The site on this DUF1653 domain-containing protein from Succinivibrio poses a mixed chemical problem. It is made largely of strands, whose exposed backbone groups need hydrogen-bond partners, and it sets acidic side chains among aromatic and aliphatic ones. A binder has to cover the nonpolar surface while compensating the polar groups for the water they lose.

Target sequence: MNRELPKEWEVWKHFKGVDYTIICIGHHSETGEKMVVYAKTKYIQLGDDDIDISWEGEPCIKPLKMFMSEVDHVKYPDVKQKYRFEKFEMVEE

Starting nanobody (VHH): QVQLVESGGGLVQPGRSLRLSCAASGYGSGFGYMAWYRQAPGKQRELVASITALGKIDYADSVKGRFTISRDNGKNTVYLQMNSLKPEDTAVYYCNVGAKSYWGQGTQVTVSS

A model of the two together, with the target as the first chain:
């Protein structure tokens, strides 16, 4: 199954429940391996039903292949999420 | 820690254009909400345009159709394209990021014939 690659400023939910914002996709300078840079999402209330996001803290870096991979359900049998990271779609913003 | 660098202001004739830019920098931060405010002499600071990470854009009624806000996520930079400038657009323009958390020092825009 082909999933779209992460894009800057998308929010992706890790299977352990933490939301992450995509900062960029780059490559390992020596191997060429694609790498995803991301950080914990901070939600910001702008007004009545208006929500936006920011991020703060030291970014995480993971190979794209690993970022896009499936949860090991032998190790985590109670996790319902299929992929280690799944794109979070904001309904109202 | 967070620094905002504004540029692009100046003196122009009515009907001309200017493009403002504001680059936000700071270790370990990214800002979804970015906005431009302005303050004319003797008046309160007012919102001109805002843009969110989720793509929501708002404009003050007085600038709709003439001004365009945009952002470059890779550079953490917000822009204001100001077309068809009028004398009443004369003001100090301020960059705001992080939902009123951080402000630039301002850049003067003067529209005069």
């Amino acid at each position: 199954m082909n999933r779209e690659l992460p894009k800057e400023w998308e929010v992706w939910k890790h299977f352990k429940g933490v939301d992450y914002t995509i900062i960029c996709i780059g490559h390992h300078s020596e191997t060429g391996e694609k790498m995803v840079v991301y950080a914990k999402t901070k939600y910001i209330q702008l007004g009545d039903d208006d929500i936006d996001i920011s991020w703060e803290g030291e970014p995480c870096i993971k190979p794209l292949k690993m970022f896009m991979s499936e949860v090991d359900h032998v190790k985590y049998p109670d996790v319902k999420q299929k992929y280690r990271f799944e794109k979070f779609e904001m309904v109202e913003e | 820690q967070v620094q905002l660098v504004e540029s692009g202001g100046g003196l122009v004739q009515p009907g001309r254009s200017l493009r403002l830019s504001c680059a936000a920098s700071g270790y370990g931060s990214g800002f979804g909400y970015m906005a431009w405010y302005r303050q004319a002499p003797g008046k309160q600071r007012e919102l001109v345009a805002s843009i969110t990470a989720l793509g929501k854009i708002d404009y003050a009624d007085s600038v709709k159709g003439r001004f365009t806000i945009s952002r470059d996520n890779g550079k953490n930079t917000v822009y204001l394209q100001m077309n068809s400038l009028k004398p009443e657009d004369t003001a100090v323009y301020y960059c705001n990021v992080g939902a009123k958390s951080y402000w630039g020092q301002g850049t003067q825009v003067t529209v005069s014939s």

All structures and binding outcomes here are computed predictions, and none is measured experimentally. Residues are numbered sequentially along each chain, not by an antibody scheme.

At the start, binder G28, G30 and G32 in CDR1 form backbone hydrogen bonds with target G57, W55 and I53, respectively. CDR2 lies against target W9, D50, D52, I53 and M90. Each mutant is made from the best design so far and compared with it.

## Mutant 1: position 31

F to V at position 31 comes out behind in the prediction. Binder F31, in CDR1, only grazes target W9, I53 and S54, yet with valine the binder has no reliable placement. Such light contacts hardly explain the loss, though the ring may help shape the loop. F31 stays.

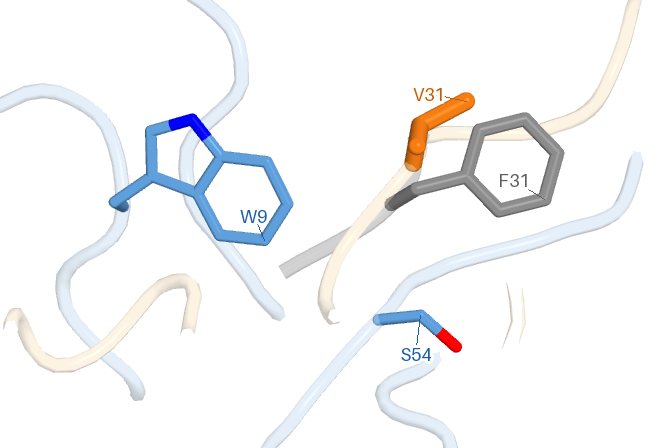
F to V at position 31, with the old side chain in gray, the new one in orange, and target W9 and S54 in blue. Each close-up shows one of several predicted models, with close polar atoms joined by dashes; the discussion ignores those that don't recur across predictions.

## Mutant 2: position 56

K to R at position 56 leaves computed binding about the same. Both versions of this CDR2 residue form a salt bridge with target D50, so either positive group seems to serve. K56 is retained.

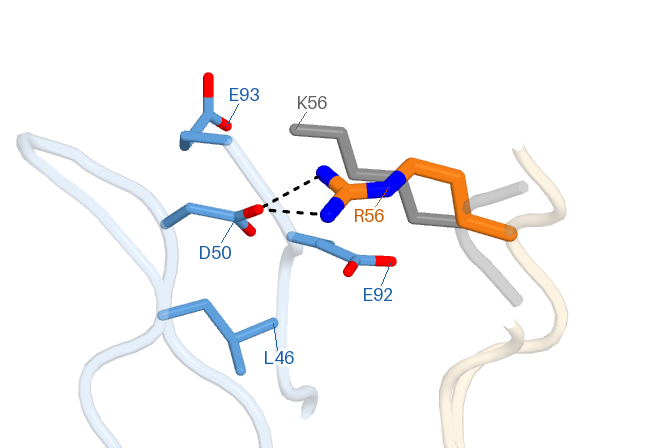
K to R at position 56, with target L46, D50, E92 and E93.

## Mutant 3: position 32

G to I at position 32 is disfavored by the calculation. The glycine pairs its backbone with that of target I53, while the mutant yields no dependable complex. A branched side chain may crowd this pairing or restrict the bend of CDR1, and the mutation is dropped.

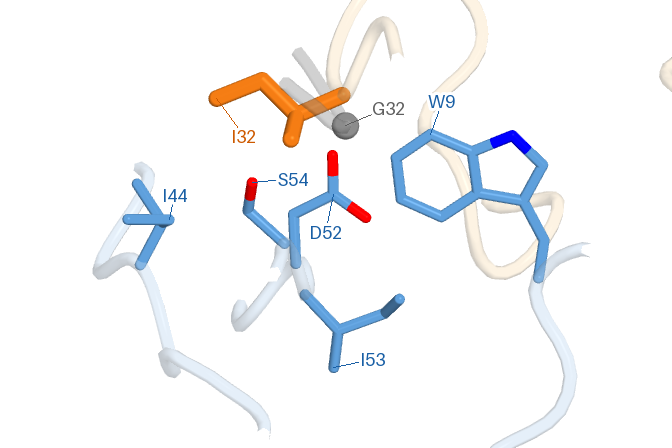
G to I at position 32, shown with target W9, I44, D52, I53 and S54.

## Mutant 4: positions 33 and 54

Y to E at position 33 and L to K at position 54 together give a predicted loss. Binder Y33 rests against target L46 and makes a backbone hydrogen bond to target D52, while binder L54 touches target M90. The mutant's placement is uncertain. Charges probably suit these nonpolar neighbors poorly, but the two effects cannot be separated, and neither mutation is kept.

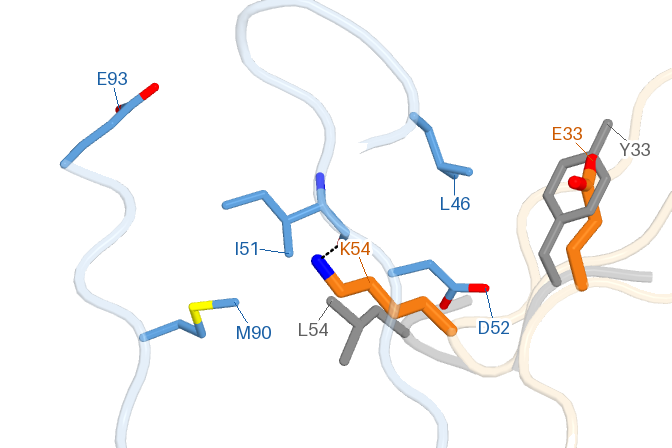
Y to E at position 33 and L to K at position 54, with target L46, D52 and M90.

## Mutant 5: position 28

With G to P at position 28, computed binding goes up. Proline keeps the backbone hydrogen bond to target G57 and also presses against that residue. Nearby, binder Y27 gains contact with target E56 and G57, and binder S29 with target E56, while framework N73 leaves target W9. The proline ring restricts backbone rotation and may hold CDR1 in a shape suited to pairing. This becomes the best design so far.

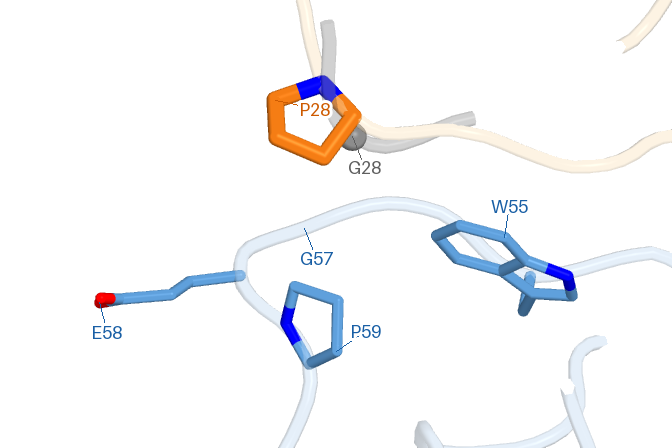
G to P at position 28, with target W55, G57, E58 and P59.

## Mutant 6: position 30

G to R at position 30 produces a large predicted loss. Binder G30 hydrogen-bonds to the backbone of target W55, and no convincing arrangement emerges with arginine. The close approach of the backbones may leave no room for a side chain. G30 stays.

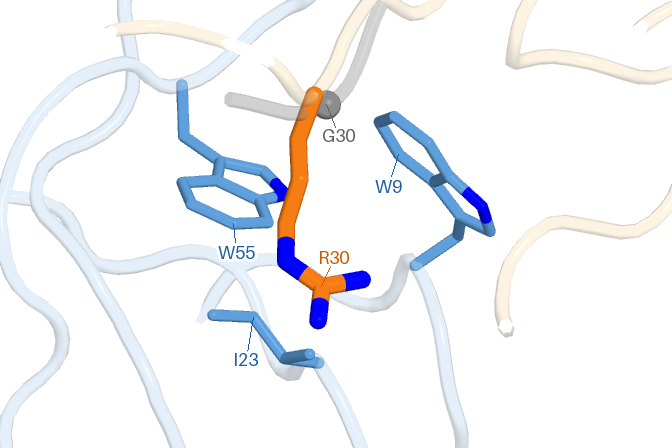
G to R at position 30, overlaid on the earlier design's pose, with target W9, I23 and W55.

## Mutant 7: position 52

For T to Y at position 52, the predicted effect is strongly negative. The small CDR2 threonine sits against target D52, whereas the tyrosine mutant cannot be placed with confidence. A broad, rigid ring may fit badly beside that carboxylate. The mutation is discarded.

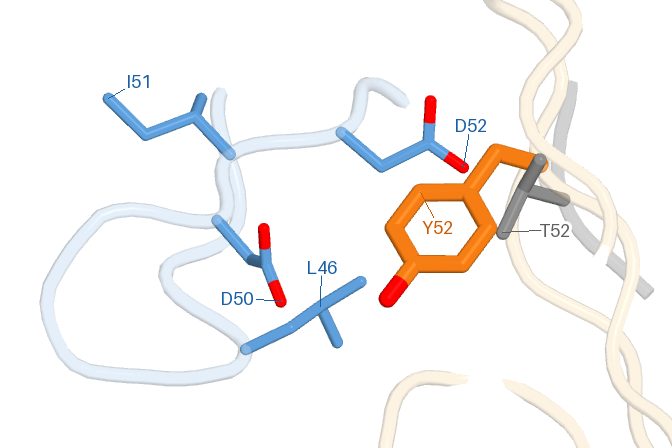
T to Y at position 52, with target L46, D50, I51 and D52.

## Mutant 8: position 52

T to R at position 52 is favored by the calculation. Arginine keeps the contact with target D52, reaches target L46 and forms a salt bridge with target D50, which binder K56 gives up. Binder Y33 gains packing against target D52, and binder F31 loses it against target S54. Arginine plausibly suits this mixed patch because its flexible stem can cover leucine while its charged tip meets aspartate. R52 is carried forward with P28.

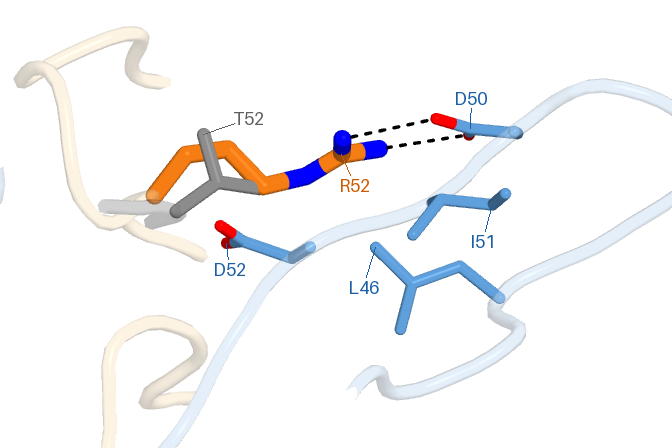
T to R at position 52, with target L46, D50, I51 and D52.

## Mutant 9: position 30

G to V at position 30 comes out far behind in the prediction. The glycine's backbone bond to target W55 gives way to an unresolved interface. Valine is much smaller than arginine and uncharged, which points to crowding or backbone geometry as the shared cause. Glycine is kept.

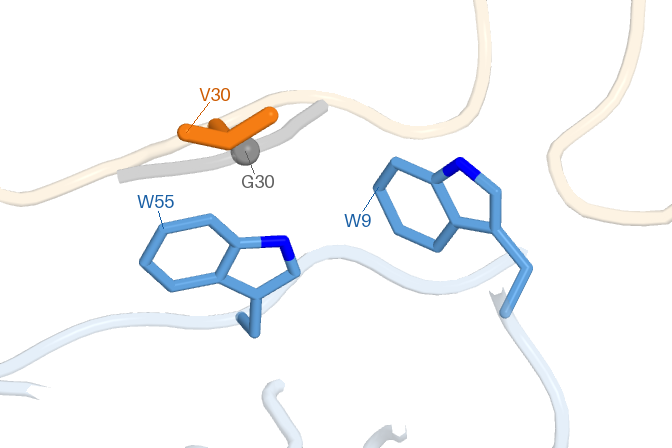
G to V at position 30, with target W9 and W55.

## Mutant 10: position 53

A to R at position 53 is roughly neutral in the prediction. Both residues lie against target W9 and I53. Alanine's backbone hydrogen bond to target D52 is replaced by a bond from arginine to the backbone of target W9, apparently an even trade. The best design so far keeps A53.

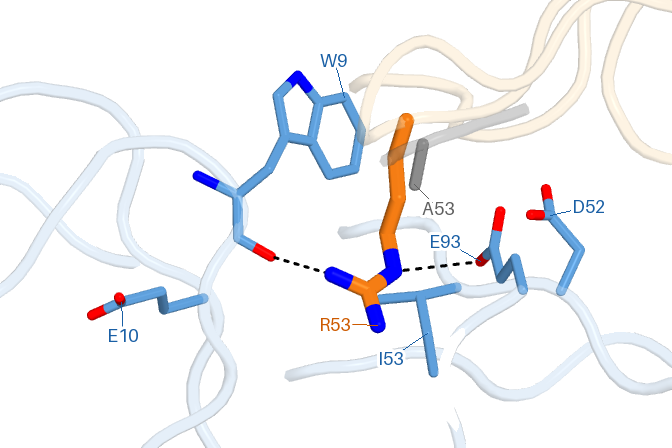
A to R at position 53, with target W9, E10, D52 and I53.

## Mutant 11: positions 28 and 30

With P to Q at position 28 and G to L at position 30, computed binding goes down sharply. The old residues bond to the backbones of target G57 and W55, and the mutant has no well-defined binding mode. The other results at position 30 make leucine a suspect, but losing proline may also contribute. Both mutations are dropped.

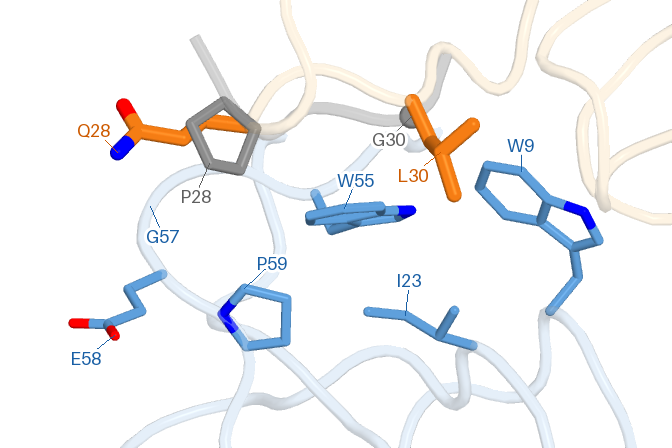
P to Q at position 28 and G to L at position 30, with target W9, W55, G57 and P59.

## Mutant 12: position 30

G to Y at position 30 is strongly disfavored by the calculation. An aromatic ring could in principle stack on target W55, glycine's backbone partner, but no reliable complex appears. This position again seems to need glycine's small size or flexibility, and G30 remains.

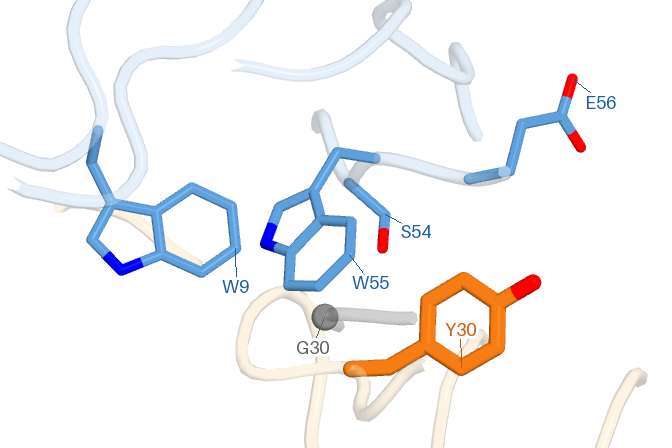
G to Y at position 30, with target W9, S54, W55 and E56.

## Mutant 13: positions 31 and 52

F to V at position 31 plus R to D at position 52 brings a large predicted loss, and the binder's placement becomes doubtful. Binder F31 touches the target only lightly, while R52 contacts target L46 and D52 and pairs with target D50. Aspartate would probably repel those acids, but the valine is also unfavorable alone in mutant 1, so the blame may be shared. Neither is kept.

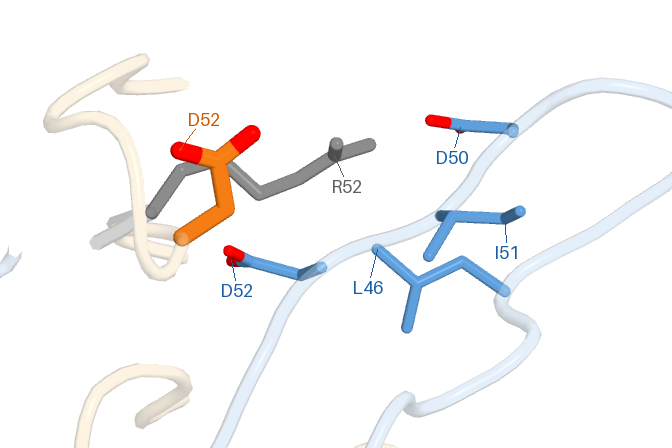
R to D at position 52, overlaid on the earlier design's pose, with target L46, D50 and D52.

## Mutant 14: positions 27 and 53

Y to E at position 27 with A to R at position 53 comes out ahead in the prediction. Binder R53 still lies against target W9 and I53, and a salt bridge to target D52 replaces alanine's backbone bond. Binder E27 loses tyrosine's packing on target E56 and G57 and puts a like charge near E56. Elsewhere, binder P28 gains contact with target W55 and P59, binder F31 regains target S54, and binder Y33 loses its packing against target D52.

R53 alone is neutral in mutant 10, so the gain seems to need E27, by itself or in combination. Its own contacts do not explain why, though CDR1 may settle more closely. Both mutations are carried forward.

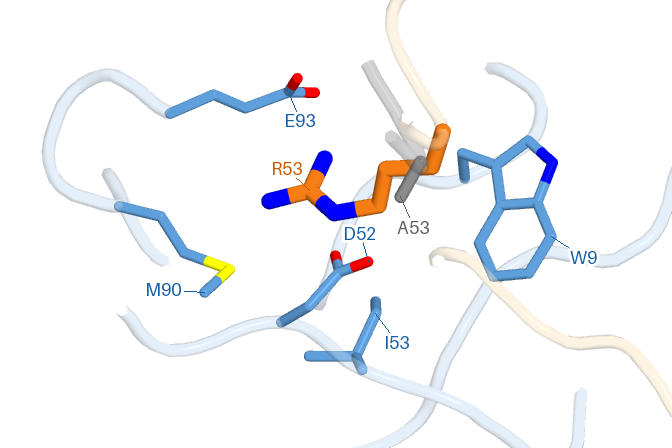
A to R at position 53, with target W9, D52, I53 and M90.

## Mutant 15: position 27

For E to K at position 27, the predicted effect is strongly negative. Lysine might be expected to turn the repulsion from target E56 into attraction, yet the mutant has no trustworthy bound structure. The contacts do not account for this, and E27 stays.

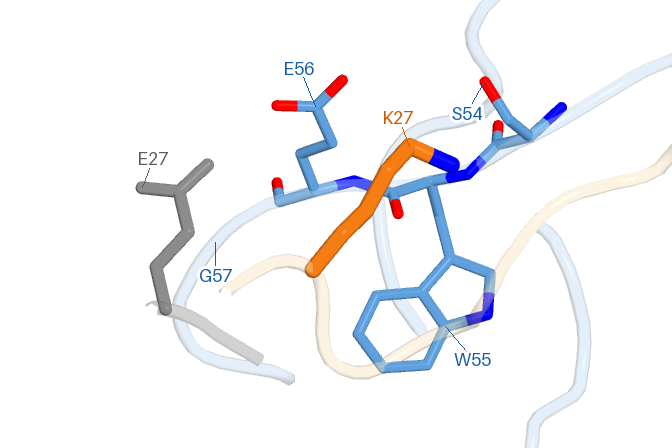
E to K at position 27, overlaid on the earlier design's pose, with target S54, W55, E56 and G57.

## Mutant 16: position 53

R to L at position 53 sends computed binding down steeply. Arginine covers target W9 and I53 and pairs with target D52, while leucine leaves the interface uncertain. Lost charge is unlikely to be the whole reason, since alanine is tolerated in earlier designs. Leucine's branched shape may fit poorly. R53 is retained.

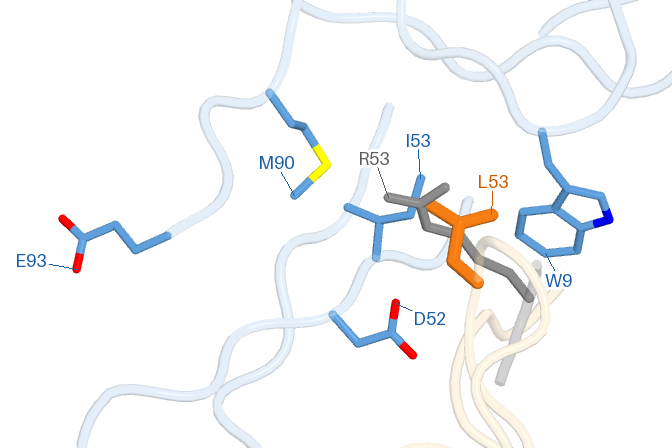
R to L at position 53, with target W9, D52, I53 and M90.

## Mutant 17: position 102

Y to W at position 102 falls far behind in the prediction. This CDR3 tyrosine lies against target E56 and hydrogen-bonds to it, whereas tryptophan makes only glancing contact. Binder P28 also loses target P59, and binder R52 loses a salt bridge it has by now formed with target D52. The larger ring lacks the hydroxyl and may shift the wider interface. Y102 stays.

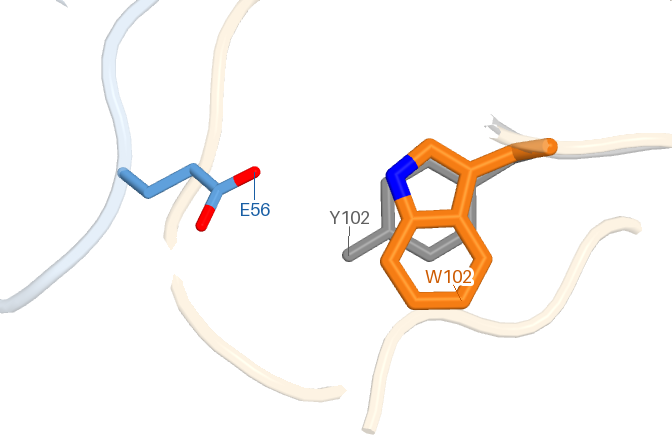
Y to W at position 102, with target E56.

## What the predictions favor

The best design overall carries Y to E at position 27, G to P at position 28, T to R at position 52 and A to R at position 53. It comes out far ahead of the start in the prediction, with a confidently modelled interface.

Final sequence: QVQLVESGGGLVQPGRSLRLSCAASGEPSGFGYMAWYRQAPGKQRELVASIRRLGKIDYADSVKGRFTISRDNGKNTVYLQMNSLKPEDTAVYYCNVGAKSYWGQGTQVTVSS

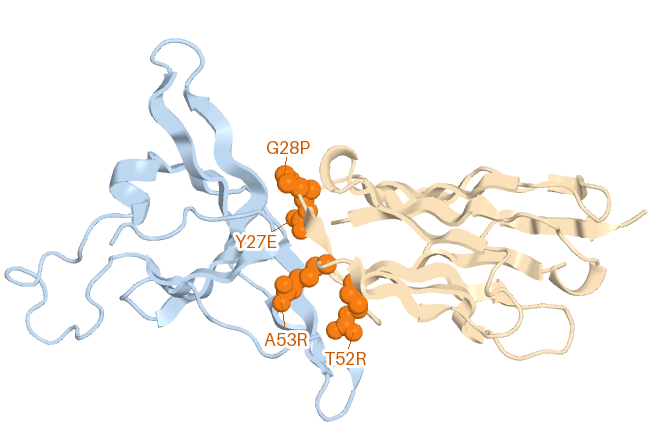
The final complex, with the target in pale blue, the binder in pale orange and the side chains that differ from the start as orange spheres.

The predictions favor a CDR1 whose backbone pairs with target G57, W55 and I53, through proline at binder position 28 and glycines at 30 and 32. They also favor keeping binder F31 and Y33, which lie against target S54 and L46. In CDR2, arginine at 52 combines contact with target L46 and salt bridges to target D50 and D52. Position 53 accepts alanine or arginine against target W9 and I53, with arginine accompanying binder E27 in the best design. In CDR3, tyrosine at 102 supplies a hydrogen bond to target E56.

The calculation disfavors side chains at binder position 30, valine at 31, isoleucine at 32, tyrosine at 52, leucine at 53 and tryptophan at 102. Aspartate at 52 and charges at 33 and 54 are suspect, though seen only in double mutants. Positive charge is not favored everywhere on this acidic site: at binder position 27, glutamate is predicted to do far better than lysine.